# Redesigning a minibinder for a bacterial DUF2442 domain-containing protein

The binder covers an acidic strand of the target, a bacterial DUF2442 domain-containing protein, along with a neighbouring hydrophobic patch and a lysine-bearing loop.

Target sequence: MSPKVIQVEPLESYQLRLTFSNGEIRRFDVTPYLNKGIFTELQNIEYFQQVKLSFGSIQWPHEQDFSADTLYLTSQPEEKTVEPIFSHSAR

Starting binder, 93 residues: LPYWLYLIDNGIPKLIEVITLKKLKSRKEVMRKIKEIAKEKYGAVFQMSYRDENGDLDAYFLTKSGVLIEVIAKLDKNGIAKLKIYRWEPKNQ

A model of the two together, with the target as the first chain:
Amino acid sequence: MSPKVIQVEPLESYQLRLTFSNGEIRRFDVTPYLNKGIFTELQNIEYFQQVKLSFGSIQWPHEQDFSADTLYLTSQPEEKTVEPIFSHSAR
Amino acid sequence: LPYWLYLIDNGIPKLIEVITLKKLKSRKEVMRKIKEIAKEKYGAVFQMSYRDENGDLDAYFLTKSGVLIEVIAKLDKNGIAKLKIYRWEPKNQ
Repeated sequence: MSPKVIQVEPLESYQLRLTFSNGEIRRFDVTPYLNKGIFTELQNIEYFQQVKLSFGSIQWPHEQDFSADTLYLTSQPEEKTVEPIFSHSAR
Repeated sequence: LPYWLYLIDNGIPKLIEVITLKKLKSRKEVMRKIKEIAKEKYGAVFQMSYRDENGDLDAYFLTKSGVLIEVIAKLDKNGIAKLKIYRWEPKNQ
């Protein structure tokens, strides 16, 4: 059984940052779902940003809903981007 | 992308069961019952749901073997929910 979602943050490009109860932080891409039924409403950025925690997962106001399993199993670990300042170090 | 997303766009839903539930008070209770039925009868675990343009609940479940089960549920004013349960299949050659 996948861990529960304890925090959701909408990001750019229809991405969500999710914090799970096991301490993991993952990115979930909503883009593949944007043409499914009323998930098309999420194309409006202001509506997309209204996502909320709901019963260990997430939901939008018009009841677009994902399981924690879908979110966890199809998301990617968040990769931290490090500026390559070390590439200019003296040799 | 998971294969079941491909099936929603490219497959064919086949009706496999119709169930009538009674004495339901809310869409939340309908969803809870659907999750129970999907797990107990089909071994299928909830993936996503939304209300369609008619206000009906449309919910997707996946079995361990990768079979996609869809439940469309209409709840009326009398607390009666009619569930239509579909199994998705790839388009046949």

The binder's second strand pairs with the backbone of target Asp65 and Ser67. Its first helix lies against target Pro32, Tyr33 and Lys36, and its second reaches target Glu63. However plausible they look, all structures and outcomes here are computed, not measured. Every change is made to the binder and judged against the running best.

## Round 1: lysine in place of Met31, tyrosine in place of Phe46, glycine in place of Ser49

Q: Would you expect these changes to loosen the binder's hold?

A: No, the predicted hold tightens, and all three carry forward. Unlike methionine, Lys31 in the second helix forms a salt bridge with target Asp65. On the second strand, Tyr46 keeps phenylalanine's packing and adds a hydrogen bond to that aspartate, while Gly49 preserves the backbone pairing. Better partners for the carboxylate probably help, though no change is isolated.

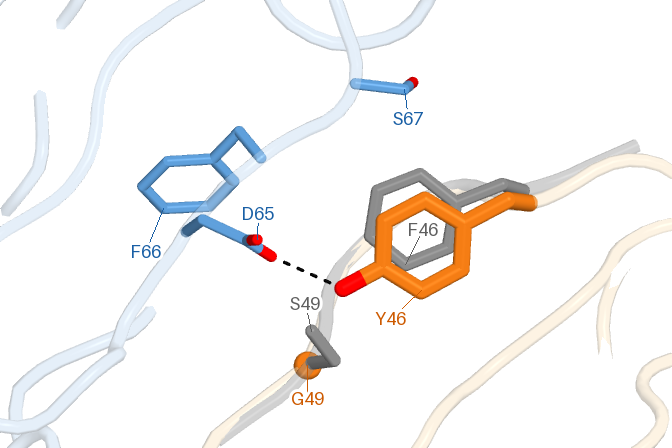
Tyr46 and Gly49 near target Asp65 and Ser67, with old side chains gray, new ones orange and target residues blue. In every panel, a dashed line is a polar contact in that particular model; only those that persist from model to model count as bonds in the text.

## Round 2: phenylalanine in place of Trp4, alanine in place of Gly49

Q: Does this pair do anything to binding at all?

A: Yes, it greatly weakens predicted binding, and no reliable complex emerges. Trp4, in the first helix, only grazes target Tyr33 and Thr70. Alanine might crowd the pairing with target Asp65, but the starting serine fits there, so the cause is uncertain.

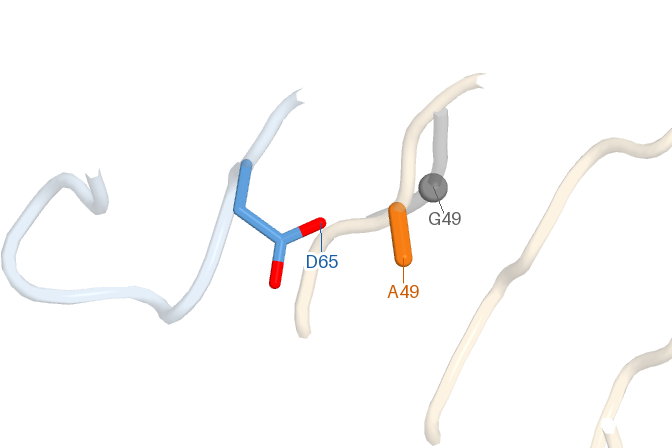
Alanine in place of Gly49, beside target Asp65.

## Round 3: proline in place of Gly49, methionine in place of Tyr50, alanine in place of Arg51

Q: Do these changes disrupt association with the target?

A: Yes, modelled association is severely disrupted, leaving no trustworthy placement. Proline lacks the backbone hydrogen used in strand pairing, and methionine removes a ring lying against target Gly37, Ile38, Phe39 and Gln64. Either could matter; Arg51 makes little contact at this stage.

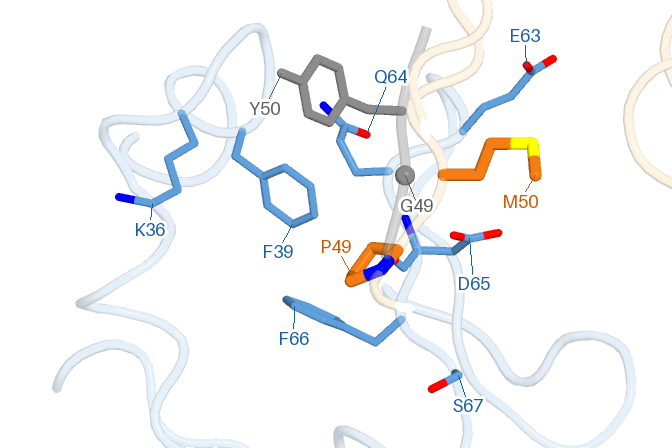
Pro49 and Met50 overlaid on the earlier pose, near target Phe39 and Asp65.

## Round 4: glycine in place of Tyr46, serine in place of Gly49, arginine in place of Lys74

Q: Is binding enhanced in this variant?

A: No, predicted binding is greatly diminished, with no dependable pose. Removing the Tyr46 side chain likely costs its packing against target Asp65 and Ser67. Serine may contribute, while binder Lys74 has no steady contact to lose.

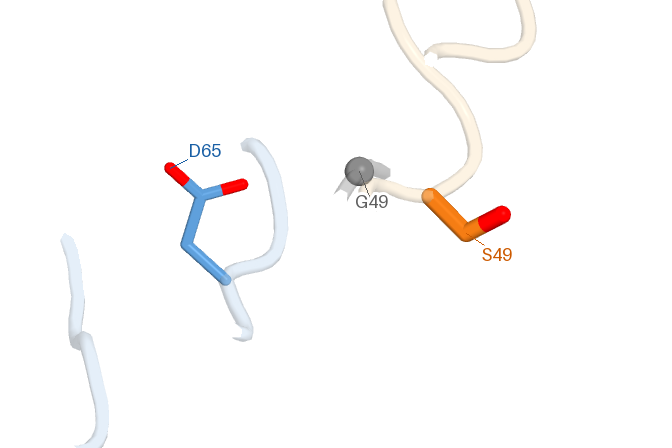
Ser49 overlaid on the earlier pose, beside target Asp65.

## Round 5: glutamine in place of Ile8, asparagine in place of Tyr46

Q: A colleague thinks this variant binds more poorly than the running best. Do you agree?

A: Yes, it is predicted to bind far more poorly and cannot be placed reliably. Ile8 rests against target Lys36, and Tyr46 against target Asp65 and Ser67. Polar amides probably replace that packing badly.

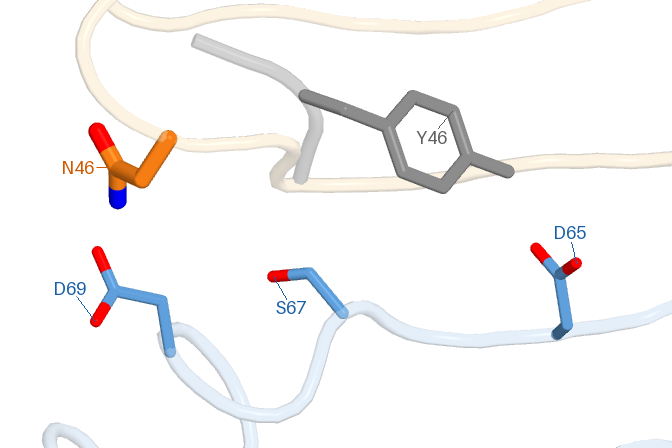
Asn46 overlaid on the earlier pose, near target Asp65 and Ser67.

## Round 6: proline in place of Leu1, tyrosine in place of Trp4

Q: If this variant were made, would it lose grip?

A: No, its predicted grip tightens greatly, and both changes carry forward. Pro1 meets target Pro32 as leucine does, and Tyr4 merely brushes target Tyr33. The contacts do not explain the gain.

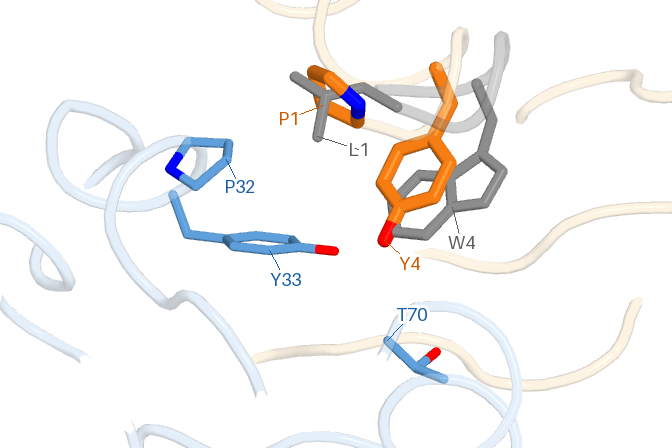
The new Pro1 and Tyr4 near target Pro32 and Tyr33.

## Round 7: methionine in place of Lys31, phenylalanine in place of Tyr46, serine in place of Gly49

Q: Would you expect these changes to loosen the hold?

A: Yes, the computed hold loosens sharply. Reversing round 1 removes the salt bridge and side-chain hydrogen bond to target Asp65. Although Tyr4 gains a hydrogen bond to target Tyr33, the result again suggests that engaging the aspartate matters.

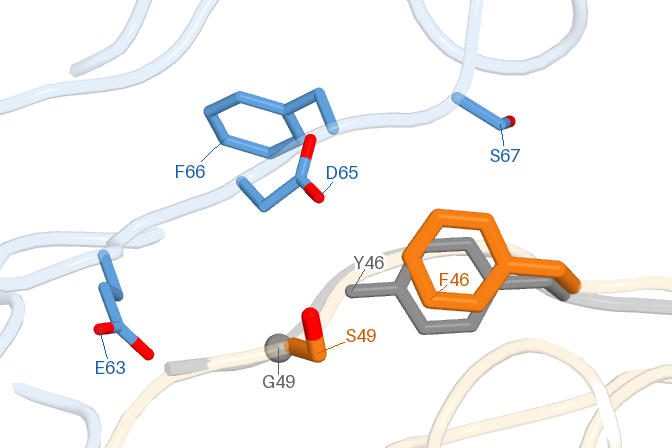
Phe46 and Ser49 near target Asp65 and Ser67.

## Round 8: arginine in place of Leu5, phenylalanine in place of Arg27, alanine in place of Arg51

Q: Do these changes affect binding at all?

A: Yes, predicted binding weakens greatly, without a credible complex. In the running best, Arg27 and Arg51 form salt bridges with target Glu63, and Leu5 nestles against target Pro32, Tyr33 and Lys36. Removing those charge partners and putting arginine near a lysine could both hurt.

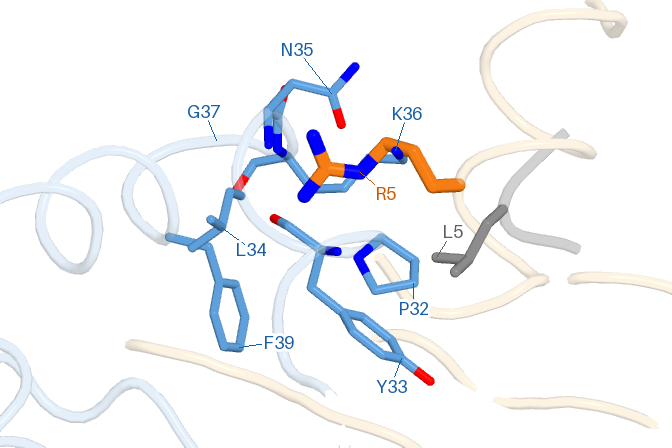
Arg5 overlaid on the earlier pose, near target Pro32, Tyr33 and Lys36.

## Round 9: valine in place of Ile8, glutamate in place of Gln47

Q: Does this pair disrupt association?

A: Yes, severely, in the prediction. Valine still touches target Lys36, and glutamate retains most of glutamine's hydrogen bonding to target Ser67 and Thr70. Such similar contacts explain little, though negative charge may be unwelcome near an acidic strand.

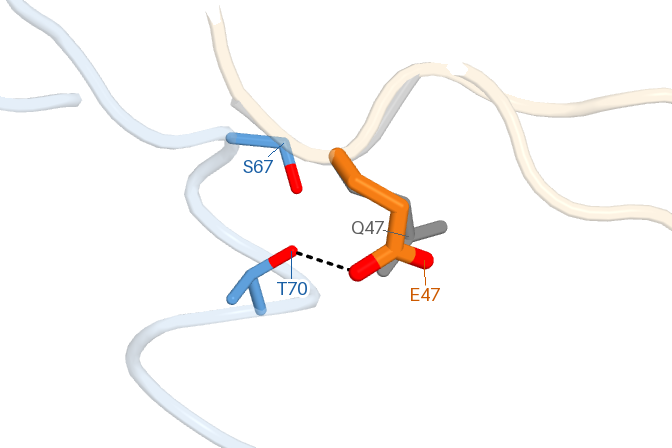
Glutamate in place of Gln47, beside target Ser67 and Thr70.

## Round 10: tyrosine in place of Arg27, aspartate in place of Gln47

Q: Does this variant show enhanced binding?

A: No, computed binding is much diminished, and the pose is unresolved. Tyrosine cannot form arginine's salt bridge with target Glu63. Aspartate again adds negative charge and may be too short to reach target Thr70.

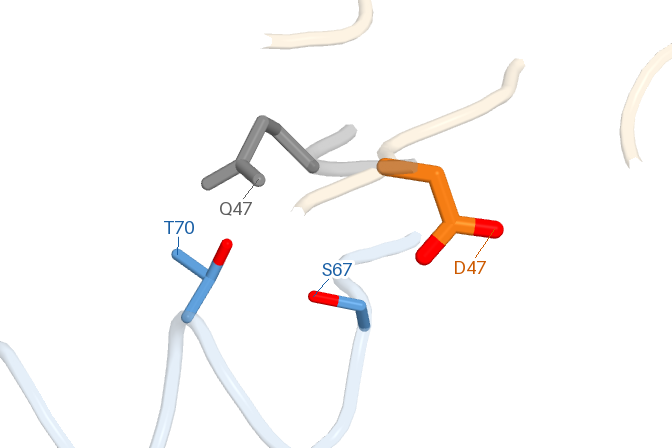
Asp47 overlaid on the earlier pose, beside target Ser67 and Thr70.

## Round 11: phenylalanine in place of Tyr4, asparagine in place of Asp9, leucine in place of Arg27

Q: My colleague expects poorer binding here. What is your opinion?

A: The prediction agrees: binding is far poorer. Salt bridges to target Lys36 and Glu63 disappear, plausibly costing more than the change at position 4, whose ring remains peripheral. Pro1 also loses its packing against target Pro32.

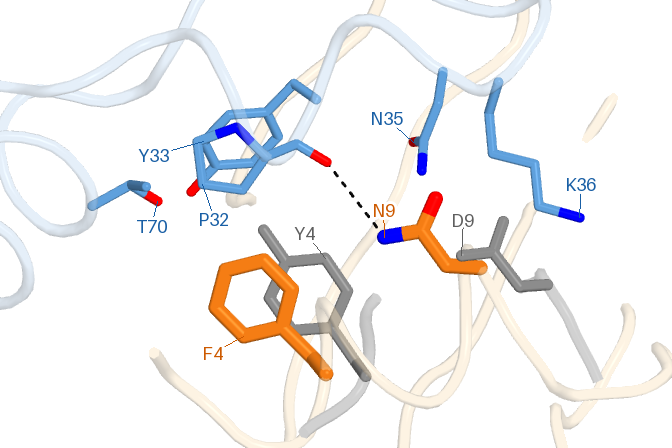
Phe4 and Asn9 near target Tyr33 and Lys36.

## Round 12: alanine in place of Gly49, phenylalanine in place of Tyr50

Q: Would this variant lose grip on the target?

A: Yes, its modelled grip is much looser. Alanine keeps the backbone pairing and phenylalanine keeps tyrosine's neighbours, but Tyr46 stops packing against target Asp65. The strand may shift subtly, though the contacts hardly explain so large a loss.

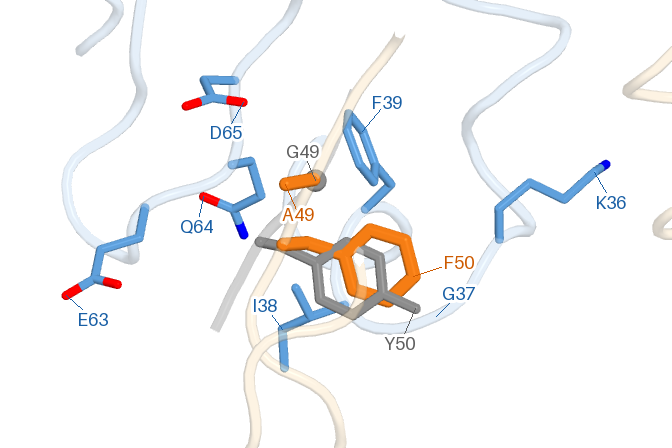
Ala49 and Phe50 near target Phe39, Gln64 and Asp65.

## Round 13: serine in place of Gly49, arginine in place of Tyr50, leucine in place of Arg51

Q: Would you expect a looser hold from these changes?

A: Yes, a far looser hold is predicted. Arg50 hydrogen-bonds to the backbone of target Gly37 but gives up target Phe39. Leu51 touches target Glu63 without a salt bridge. Ser49 keeps the pairing, so lost aromatic packing and charge attraction are plausible causes.

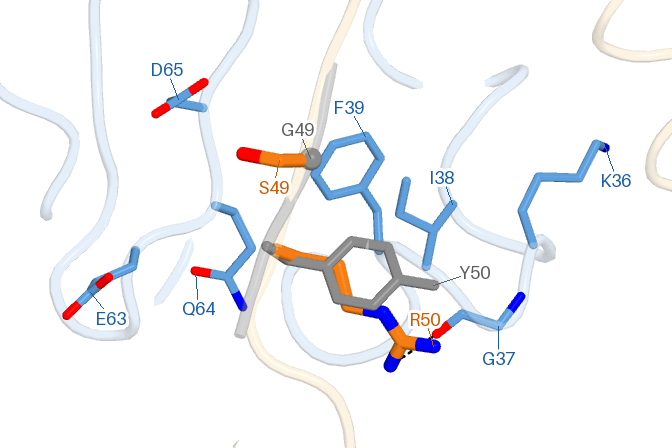
Ser49 and Arg50 near target Gly37, Phe39 and Asp65.

## Round 14: phenylalanine in place of Lys28, lysine in place of Met48

Q: Does this pair make any difference to binding?

A: Yes, computed binding becomes much weaker. Phe28 retains the contact with target Phe55. Lys48 takes methionine's place among target Tyr33, Phe39 and Phe66, where burying a charge is probably costly.

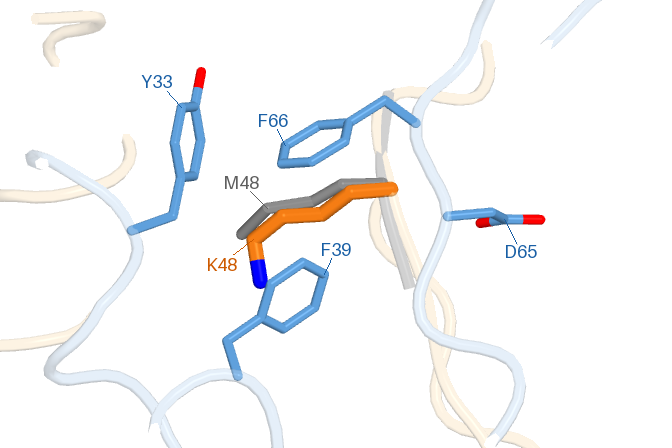
Lysine in place of Met48, among target Tyr33, Phe39 and Phe66.

## Round 15: glutamate in place of Leu5, tryptophan in place of Tyr50

Q: Is association disrupted by these changes?

A: Yes, predicted association suffers badly, and no convincing arrangement appears. Glutamate likely suits leucine's site by target Pro32 and Tyr33 poorly, and tryptophan may be too bulky beside target Ile38 and Phe39.

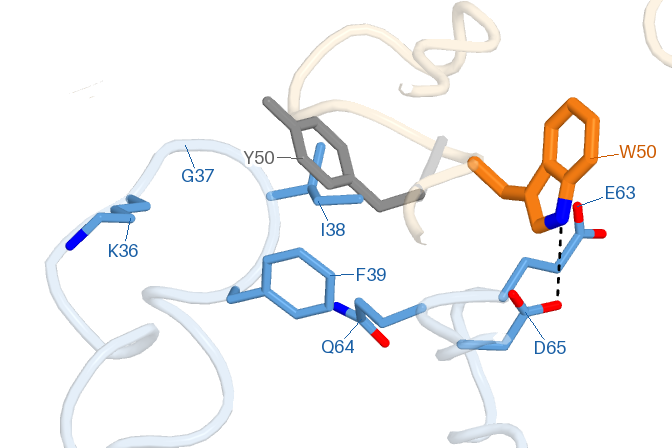
Trp50 overlaid on the earlier pose, near target Ile38 and Phe39.

## Round 16: tryptophan in place of Ile8, tyrosine in place of Arg27, methionine in place of Asp52

Q: Is binding enhanced by this combination?

A: No, modelled binding falls steeply. Trp8 reaches target Tyr33 as well as Lys36, but Pro1 and Leu5 lose some packing, perhaps through crowding. Tyr27 forfeits the salt bridge to target Glu63, while position 52 stays marginal.

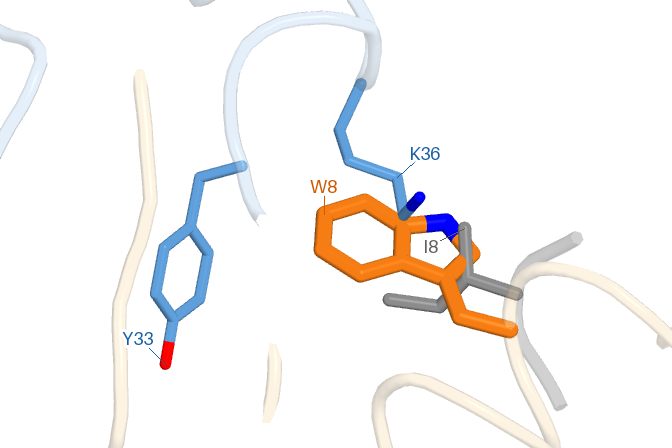
Tryptophan in place of Ile8, beside target Tyr33 and Lys36.

## Round 17: valine in place of Ile8, alanine in place of Lys28, arginine in place of Tyr50

Q: Is it true, as my colleague suspects, that this variant binds more poorly?

A: Yes, predicted binding is poorer. Val8 still meets target Lys36, but Ala28 no longer reaches target Phe55, and Arg50 loses tyrosine's packing against target Gly37 and Phe39. New contacts with target Ile38 apparently fail to compensate.

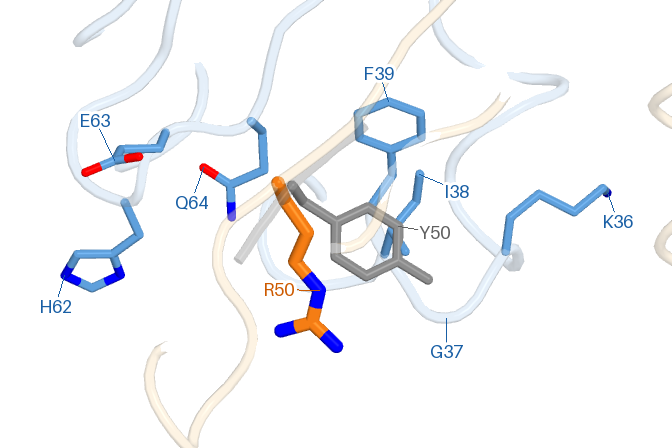
Arginine in place of Tyr50, near target Ile38, Phe39 and Gln64.

## Round 18: leucine in place of Ile8, glutamine in place of Lys28, isoleucine in place of Ala38

Q: If made, would this variant lose grip?

A: No, its predicted grip tightens, and all three changes are kept. Leu8 preserves the packing against target Lys36, Gln28 only skims target Phe55, and binder position 38 has no steady target contact before or after. The contacts leave the gain unexplained; better packing within the binder is one possibility.

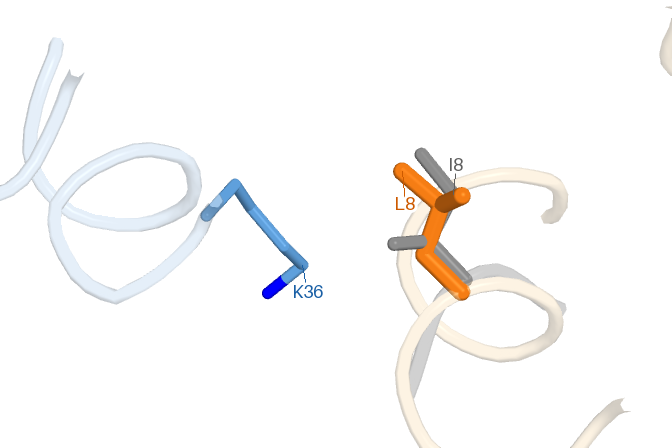
Leucine in place of Ile8, beside target Lys36.

## The overall best design

Combining rounds 1, 6 and 18 gives a design predicted to bind far better than the start.

Final sequence: PPYYLYLLDNGIPKLIEVITLKKLKSRQEVKRKIKEIIKEKYGAVYQMGYRDENGDLDAYFLTKSGVLIEVIAKLDKNGIAKLKIYRWEPKNQ

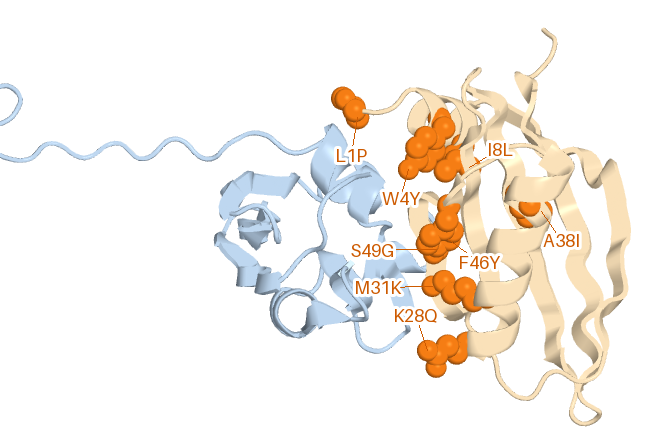
The final complex, with the target pale blue, the binder pale orange and side chains that differ from the start as orange spheres.

## What this target wants

The predictions favor a binder strand paired with target Asp65 and Ser67. It carries a hydrogen-bonding aromatic at Tyr46, a neutral amide at Gln47, hydrophobic Met48 among the target's rings, tiny Gly49, and Tyr50 against target Ile38 and Phe39.

Around it, they favor complementary charges: binder Lys31 for target Asp65, binder Arg27 and Arg51 for target Glu63, and binder Asp9 for target Lys36. Binder Pro1, Leu5 and Leu8 supply nonpolar packing, with Tyr4 alongside.

They disfavor acids at binder position 47, charges at 5 or 48, replacing Tyr46, Gly49 or Tyr50, and removing the salt bridges. Because the changes always come in groups, each single-position preference remains an inference.